Client: A phenylalanine on one of the target's helices lies against several side chains of my starting design, a 63-residue minibinder. The target is a methyltransferase domain-containing protein from unclassified Elusimicrobiota, possibly just one domain of it.

Target sequence: MFKDTRAADDKLFSYFRVFIDDKGVASVTPSSKYLVGRVLKAMDVKRASFIIEYGAADGVVTRKILEKMPAQCKLLAIELNEKFYSDLNKISDPRLIAHHGDVRGVVHIAEQRGLGPADVIVSGIPFAFLSSSGRNDLLADTARLLKPGGRFVGYQVTTHLIHPLHAHFKKVKTEFELRNIPPNFVFTAFK

Starting design: MTEEELKEKQKKVLKRLAKKAEKSGNKKLAKQLKFSIVLLDMDDKELDKMVEKYPDVAEAFFS

Backbone model:
Amino acid sequence: MFKDTRAADDKLFSYFRVFIDDKGVASVTPSSKYLVGRVLKAMDVKRASFIIEYGAADGVVTRKILEKMPAQCKLLAIELNEKFYSDLNKISDPRLIAHHGDVRGVVHIAEQRGLGPADVIVSGIPFAFLSSSGRNDLLADTARLLKPGGRFVGYQVTTHLIHPLHAHFKKVKTEFELRNIPPNFVFTAFK
Amino acid sequence: MTEEELKEKQKKVLKRLAKKAEKSGNKKLAKQLKFSIVLLDMDDKELDKMVEKYPDVAEAFFS
């Protein structure tokens, strides 16, 4: 008796649709202060002059970066979702450069604005939803945009960043933040 | 910790949280936690197939 693979595909599609219907681009549960704190510590922003954030979403990490970064530092926050971009654009901090666009164009976006190279690039986007070539392309661009000695900090629920990070960076540190729903990994990759 | 050990640690936590969310009636959270478990079990080929098969959904979620 053969198992029907269509039932498995329909189940996966149903789960995928749940995230879209439940505003899959918006967080269902906000990032905890413990996750945000761990991300900010991994970023080590106190001497940064330029920071890029991939996917600002509801702006929780964005606001904490602005609070902790030096007064002369610039933050480029890239957000594709129109509603999140609109909210991001309401933050009245002149050091914040909100850009409505796709992070896959980050090299062009930074060059167009005369920005770079970056001390830190941080990302909360779910890399699992890029193709494997898309993940490698974005990480190659990320490494290109970083200063020597700069770092990438990624936080997400899955482990799919581990192998491609090692392909593009010399050193990768992995932390686990259990005090969040869901728990997140925090990856720090050093150029 | 190895990647496999990290994956198994996260799956154990997600399963416990999904069970708690179901018992508390939080169906939305339970579905999201279960989806995260499914994603953790996917390799790159399975993820690429999902993205290729459902490009509109994948792009909306990424964006």
């Amino acid at each position: 008796m053969f198992k029907d693979t269509r039932a498995a595909d329909d189940k996966l599609f149903s789960y995928f649709r749940v995230f879209i219907d439940d505003k899959g681009v918006a967080s269902v549960t906000p990032s905890s202060k413990y996750l945000v704190g761990r991300v900010l510590k991994a970023m080590d922003v106190k001497r940064a002059s330029f920071i890029i954030e991939y996917g600002a979403a509801d702006g929780v990490v964005t606001r904490k970066i602005l609070e902790k970064m030096p007064a002369q530092c610039k933050l480029l926050a890239i957000e594709l979702n129109e509603k999140f971009y609109s909210d991001l654009n309401k933050i009245s901090d002149p050091r914040l450069i909100a850009h409505h666009g796709d992070v896959r164009g980050v090299v062009h976006i930074a060059e167009q604005r005369g920005l770079g190279p970056a001390d830190v690039i941080v990302s909360g986007i779910p890399f699992a939803f890029l193709s494997s070539s898309g993940r490698n392309d974005l990480l190659a661009d990320t490494a290109r945009l970083l200063k020597p000695g700069g770092r990438f900090v990624g936080y997400q629920v899955t482990t799919h960043l581990i192998h491609p990070l090692h392909a593009h960076f010399k050193k990768v540190k992995t932390e686990f933040e259990l005090r969040n729903i869901p728990p997140n990994f925090v990856f720090t990759a050093f150029k | 910790m190895t990647e496999e050990e990290l994956k198994e640690k996260q799956k154990k936590v997600l399963k416990r949280l999904a069970k708690k969310a179901e018992k508390s009636g939080n169906k939305k959270l339970a579905k999201q936690l279960k989806f995260s478990i499914v994603l953790l079990d996917m390799d790159d080929k399975e993820l690429d197939k999902m993205v290729e098969k459902y490009p509109d959904v994948a792009e909306a979620f990424f964006s």

Consultant: That is the target's F129, which meets the binder's second, third and fourth helices, while the first helix runs along target F176, P183 and F185. Every structure here is computed, not measured, as is every verdict on whether binding rises, falls or holds.

Client: What happens with the binder replacements F35Y and S63M?

Consultant: F35, in helix 2, rests against target F16, F19 and F129, and the terminal S63 grazes target E79, L80 and N81. The predicted effect is negative. No reliable pose emerges. A hydroxyl may be unwelcome among those phenylalanines, but the methionine could also be responsible.

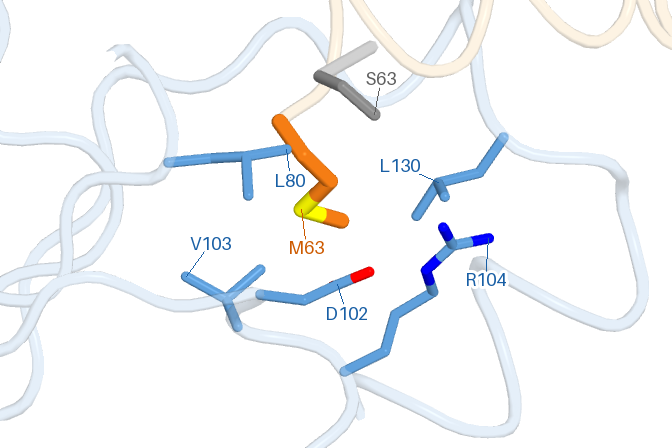
S63M is shown near target L80, R104 and L130, with the old side chain gray, the new one orange and target residues blue. Only one of the repeated predictions is pictured each time, with dashes for its possible hydrogen bonds; a bond that most other predictions lack is treated as absent in the text.

Client: And K28Y with K31G, again from the start?

Consultant: Both lysines sit in helix 2, without lasting contact with the target. The pair is predicted to improve binding greatly, and this design becomes the incumbent, the one to beat. Y28 still finds no steady partner, G31 brushes target Y15 and F19, and the backbone of binder L39 gains a hydrogen bond to target H160. Shedding a long, charged side chain may let the helix settle closer, though neither replacement can be credited separately.

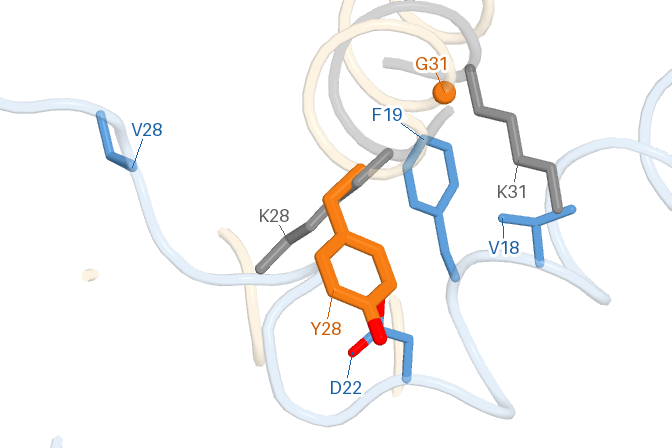
K28Y and K31G are shown with target V18, F19, D22 and V28.

Client: What about adding E3L, L6I, K49S and K53P?

Consultant: In helix 1, E3 lies against target I162, and L6 against target T174 and F185. The two lysines of helix 3 have no regular partners. This set is predicted to destabilize the complex severely, and its placement is uncertain. Proline lacks the backbone NH that a helix uses, which makes K53P one suspect among the four.

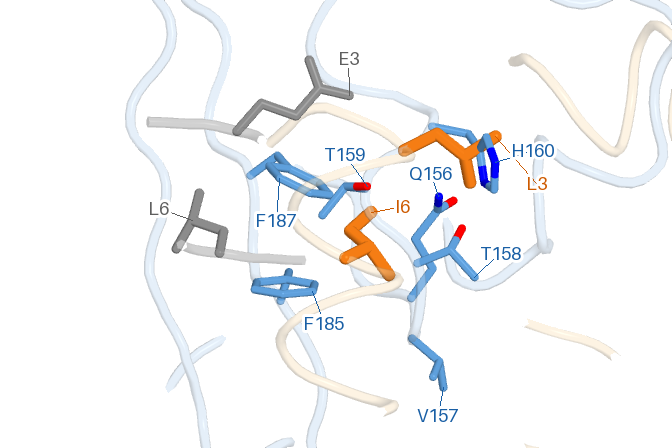
L6I and E3L, laid onto the earlier design's pose, appear with target T159, H160 and F185.

Client: How does D48E do by itself?

Consultant: D48, in helix 3, hydrogen-bonds to both the backbone and side chain of target S132. The replacement is predicted to be very harmful. E48 only skims target S131 and S132, and binder D44 loses its packing against S132 too. The charge is unchanged, so the extra methylene probably carries the carboxylate beyond good hydrogen-bonding position.

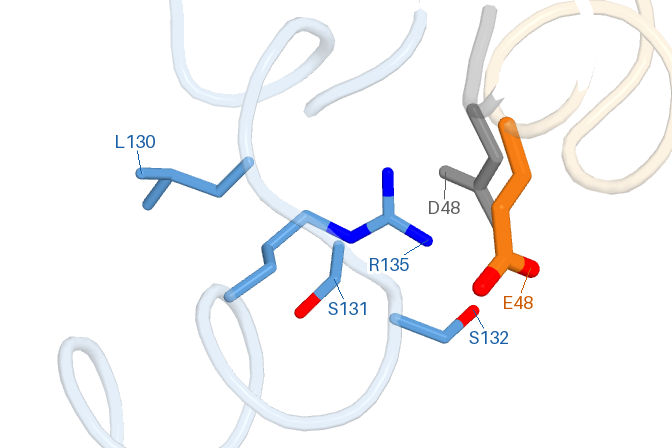
D48E is shown beside target S131, S132 and R135.

Client: Suppose we combine Q10Y, Q32V, S36I and F61Y.

Consultant: Q10, in helix 1, hydrogen-bonds to the backbone of target V157 and P183 and nestles against F176, P183 and F185. In helix 2, Q32 grazes target S27 and T29, and S36 grazes V157. F61, in helix 4, leans on target F129. The predicted effect is strongly negative. Y10 keeps the hydrogen bonds, and the other three add packing: V32 on target F19, I36 on V157 and P182, Y61 on F16 and P126. However, helix 1 loses contact with target T174, F176 and, at binder V13, P183. The added bulk may be nudging that helix out of place.

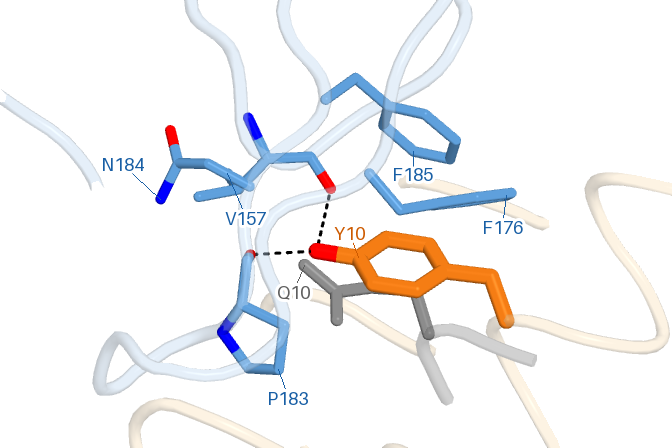
Q10Y is shown among target V157, F176, P183 and F185.

Client: What if the only replacement is Q32M?

Consultant: The incumbent's Q32 has just that light touch on target S27 and T29. Methionine is predicted to impair binding sharply, even though it packs against target F19 and P182. The contacts do not explain this. Perhaps a polar amide suits the neighboring serine and threonine better.

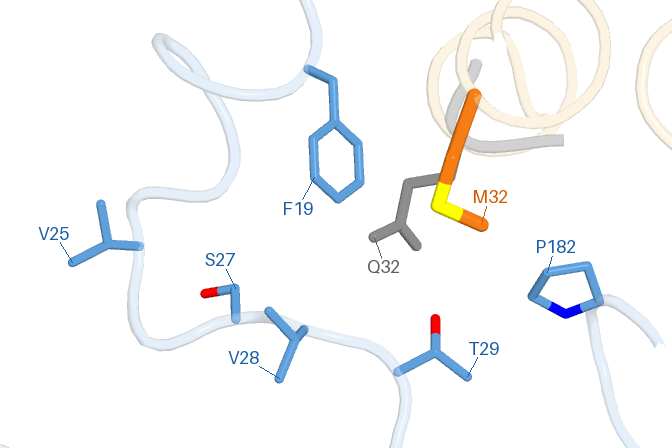
Q32M is shown with target F19, S27, T29 and P182.

Client: And F35M alone?

Consultant: F35 now sits against target F16 and F129. The replacement is predicted to be harmful. M35 keeps F16 but trades F129 for target F13, and a new salt bridge from binder E46 to target R6 does not compensate. A flat, wholly nonpolar ring seems to fit this aromatic patch best, which would also agree with the earlier tyrosine design.

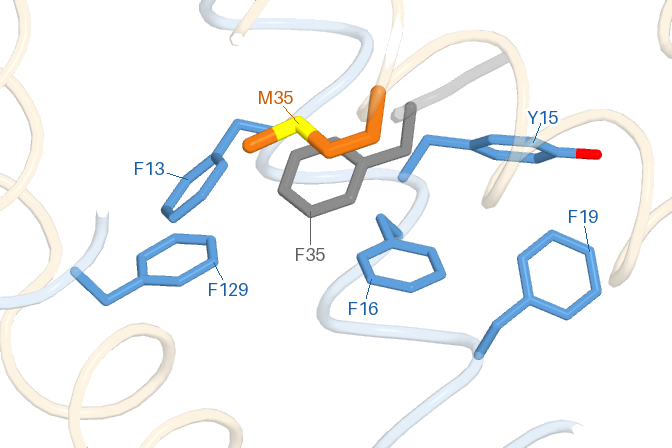
F35M is shown among target F13, F16, F19 and F129.

Client: How about Q10R, Q32R, D44V and L47P?

Consultant: Q10 holds the target backbone at V157 and P183, and Q32 skims target S27 and T29. In helix 3, D44 touches target S132 and forms a salt bridge with R135, while L47 rests on target A128 and H160. Together they are predicted to destabilize the complex greatly, leaving no trustworthy pose. Valine cannot keep the salt bridge, proline strains a helix, and arginine may be too long at position 10. Any of these could contribute.

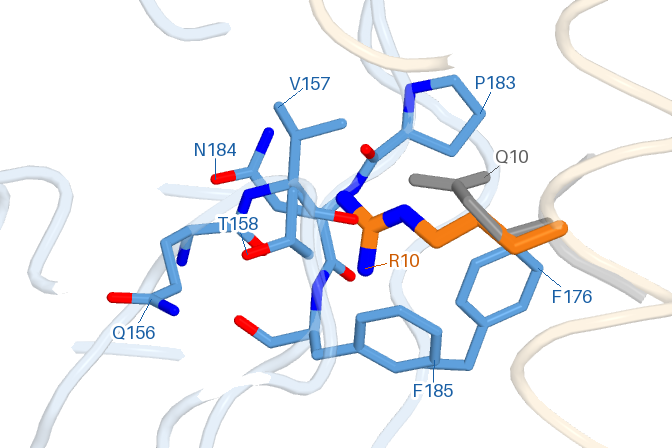
Q10R, laid onto the earlier design's pose, appears with target V157, F176, P183 and F185.

Client: What of Q10E, L40H, Y54F and E59L?

Consultant: Besides Q10 and its backbone bonds, this involves L40 of helix 2, which lies on target T158. Y54, in a loop, grazes target F13, and E59, in helix 4, grazes target L80. The predicted effect is again strongly negative, with no dependable pose. Glutamate has glutamine's shape but cannot donate hydrogen bonds to backbone carbonyls. That is a plausible cause, though the replacement is not isolated.

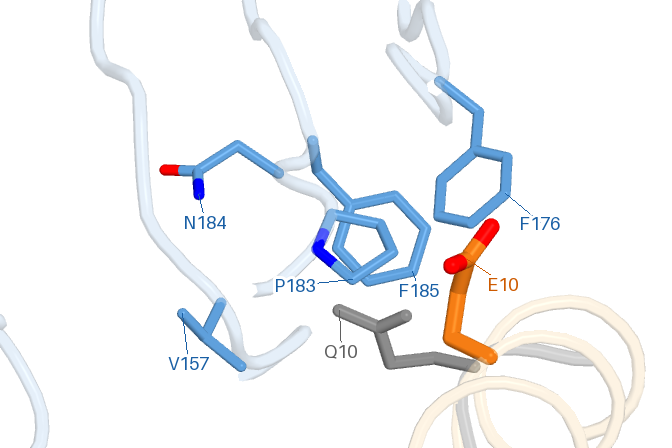
Q10E, laid onto the earlier design's pose, appears with target V157, P183 and N184.

Client: What do K45R and M50A do?

Consultant: Both are in helix 3, where K45 has no steady partner and M50 presses on target F129. The design is predicted to impair binding substantially. Neither new residue holds a contact. Since the arginine preserves the charge, the likelier cost is alanine leaving a gap beside F129.

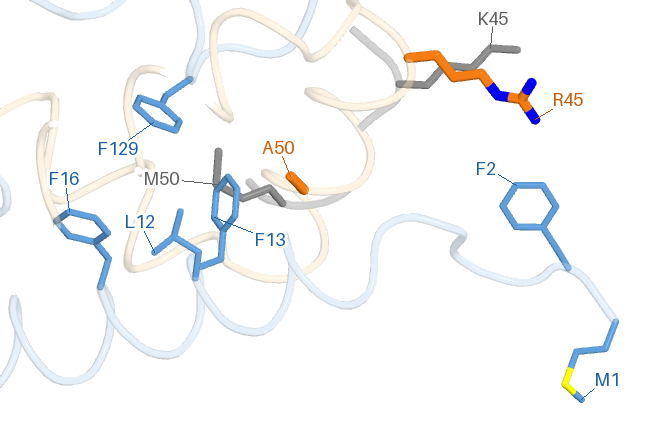
M50A and K45R are shown with target L12, F13, F16 and F129.

Client: And L6E with L47T?

Consultant: L6 covers target T174 and F185, and L47 covers target A128 and H160. The pair is predicted to be very harmful, and the binder cannot be placed with confidence. Both replacements put polar groups where leucine supplied nonpolar packing, and threonine also favors helices less, so either may be at fault.

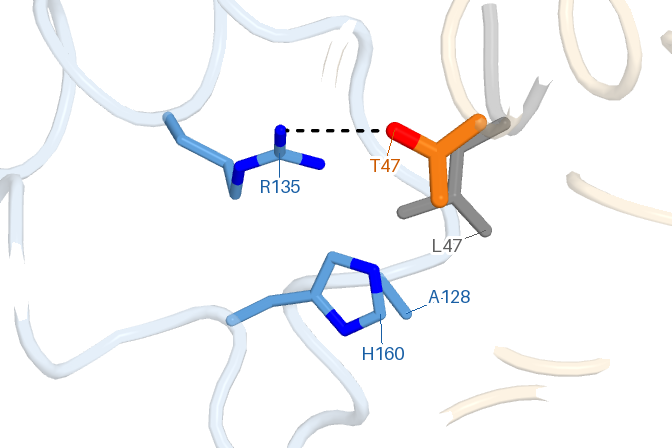
L47T is shown with target A128, R135 and H160.

Client: What about F62L?

Consultant: F62, at the end of helix 4, lies against target F129 and L130. The replacement is predicted to stabilize the complex, and it joins the incumbent. L62 keeps the same partners, while binder Y54 gains a hydrogen bond to target D10. The local contacts do not show why leucine is preferred, but a smaller nonpolar side chain may sit more comfortably here.

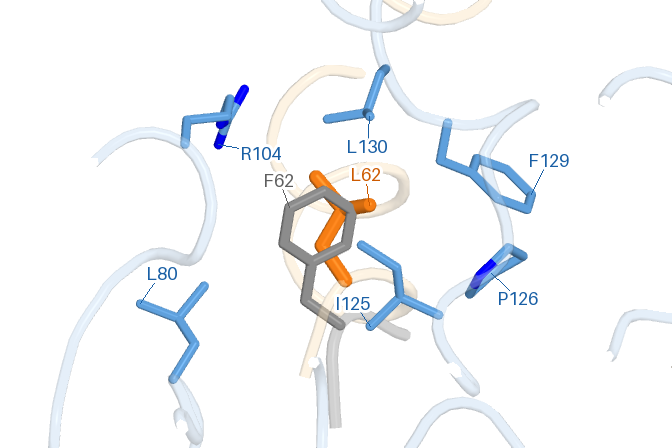
F62L is shown with target P126, F129 and L130.

Client: On that background, how do A58F and F61W fare?

Consultant: Both belong to helix 4. A58 touches target F129, and F61 touches target A26 and F129. The predicted effect is heavily negative. F58 reaches target F16, and W61 reaches F19 and V25, but binder V38, M50 and Y54 lose their contacts with target D9, F13 and D10, respectively. Two enlarged side chains probably crowd the patch and prop other parts of the binder away.

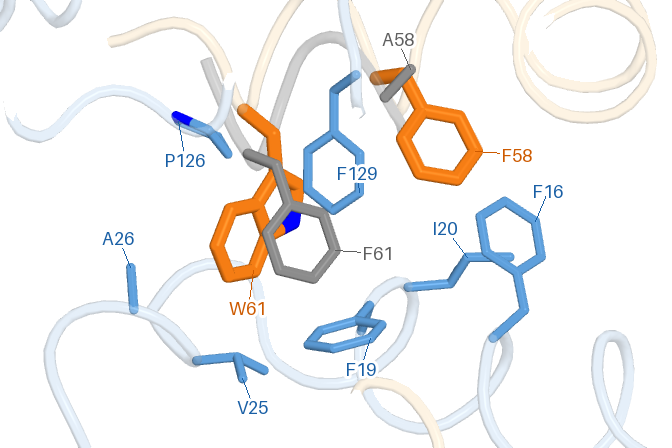
F61W and A58F are shown with target F16, F19, V25 and F129.

Client: And L39I, M50F, F61M and S63N?

Consultant: L39, M50 and F61 converge on target F129 from three helices. L39 also has its backbone bond to target H160, M50 touches F13, and F61 touches A26. S63 rests on target N81. The combination is predicted to be helpful and becomes the incumbent. All three nonpolar replacements keep F129. I39 and F50 add target L12, although the H160 bond at position 39 goes, and M61 adds F16 and F19. N63 hydrogen-bonds with target N81, and binder Y28 now meets target V18. Redistributing bulk around F129 may improve the fit, but the credit belongs to the set.

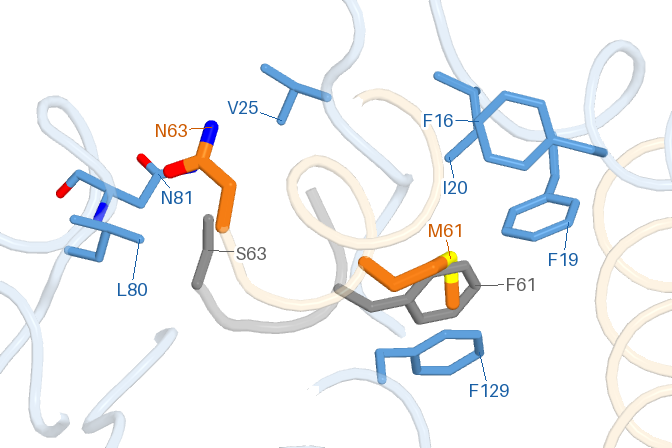
F61M and S63N are shown with target F16, F19, N81 and F129.

Client: What about Q32F and M42F?

Consultant: Q32 now lies against target F19, and M42, in a loop, hydrogen-bonds through its backbone to target H160. This design is predicted to impair binding. F42 keeps that bond, and F32 spreads over target F16, F19 and P182, but binder L29, L33 and K34 lose target I181, P182 and Y15, respectively. The ring at 32 may displace its neighbors, in keeping with the other nonpolar residues tried there, though F42 could share the blame.

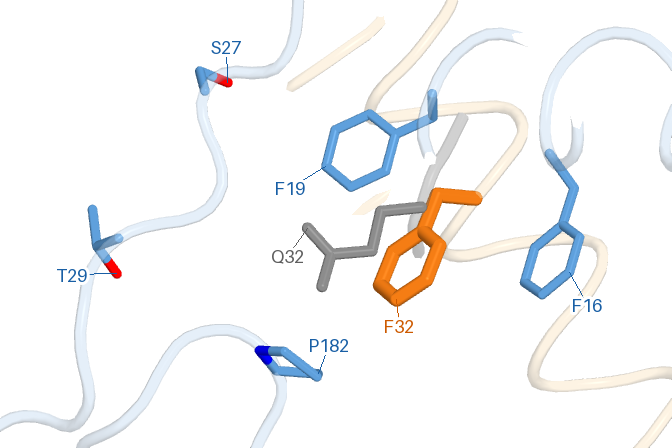
Q32F is shown with target F16, F19, S27, T29 and P182.

Client: Which design comes out best overall?

Consultant: The one carrying K28Y, K31G, L39I, M50F, F61M, F62L and S63N. It has a confidently modelled interface and is predicted to bind far better than the start.

Final design: MTEEELKEKQKKVLKRLAKKAEKSGNKYLAGQLKFSIVILDMDDKELDKFVEKYPDVAEAMLN

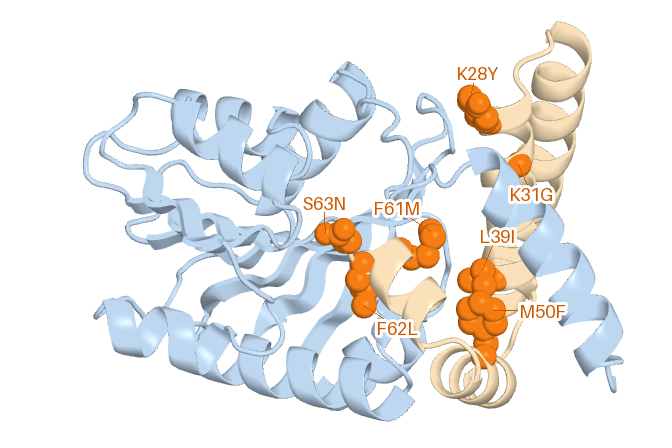
The whole final complex is shown with the target pale blue, the binder pale orange and side chains that differ from the start as orange spheres.

Client: So what does this target want from a binder?

Consultant: The predictions favor a closely fitted nonpolar cluster around target F129 and nearby L12, F16 and F19. Binder F35, I39, F50, V51, A58, M61 and L62 supply it, with phenylalanine preferred to methionine at 35 and leucine to phenylalanine at 62. Binder L6 and L47 add nonpolar packing on either side, and Y28 with G31 is favored as a pair.

The favored polar anchors are binder Q10 against the backbone of target V157 and P183, D44 against target R135, the short D48 against target S132, and N63 against target N81. Of these, only D48 is tested alone.

The predictions argue against lengthening D48 or making Q32 nonpolar. Less certainly, because they come in combinations, they also disfavor replacing Q10, shrinking position 50 to alanine, crowding 58 and 61 with large rings, and putting proline in helix 3. Extra contacts at one position are a poor guide, so check what the rest of the interface gives up.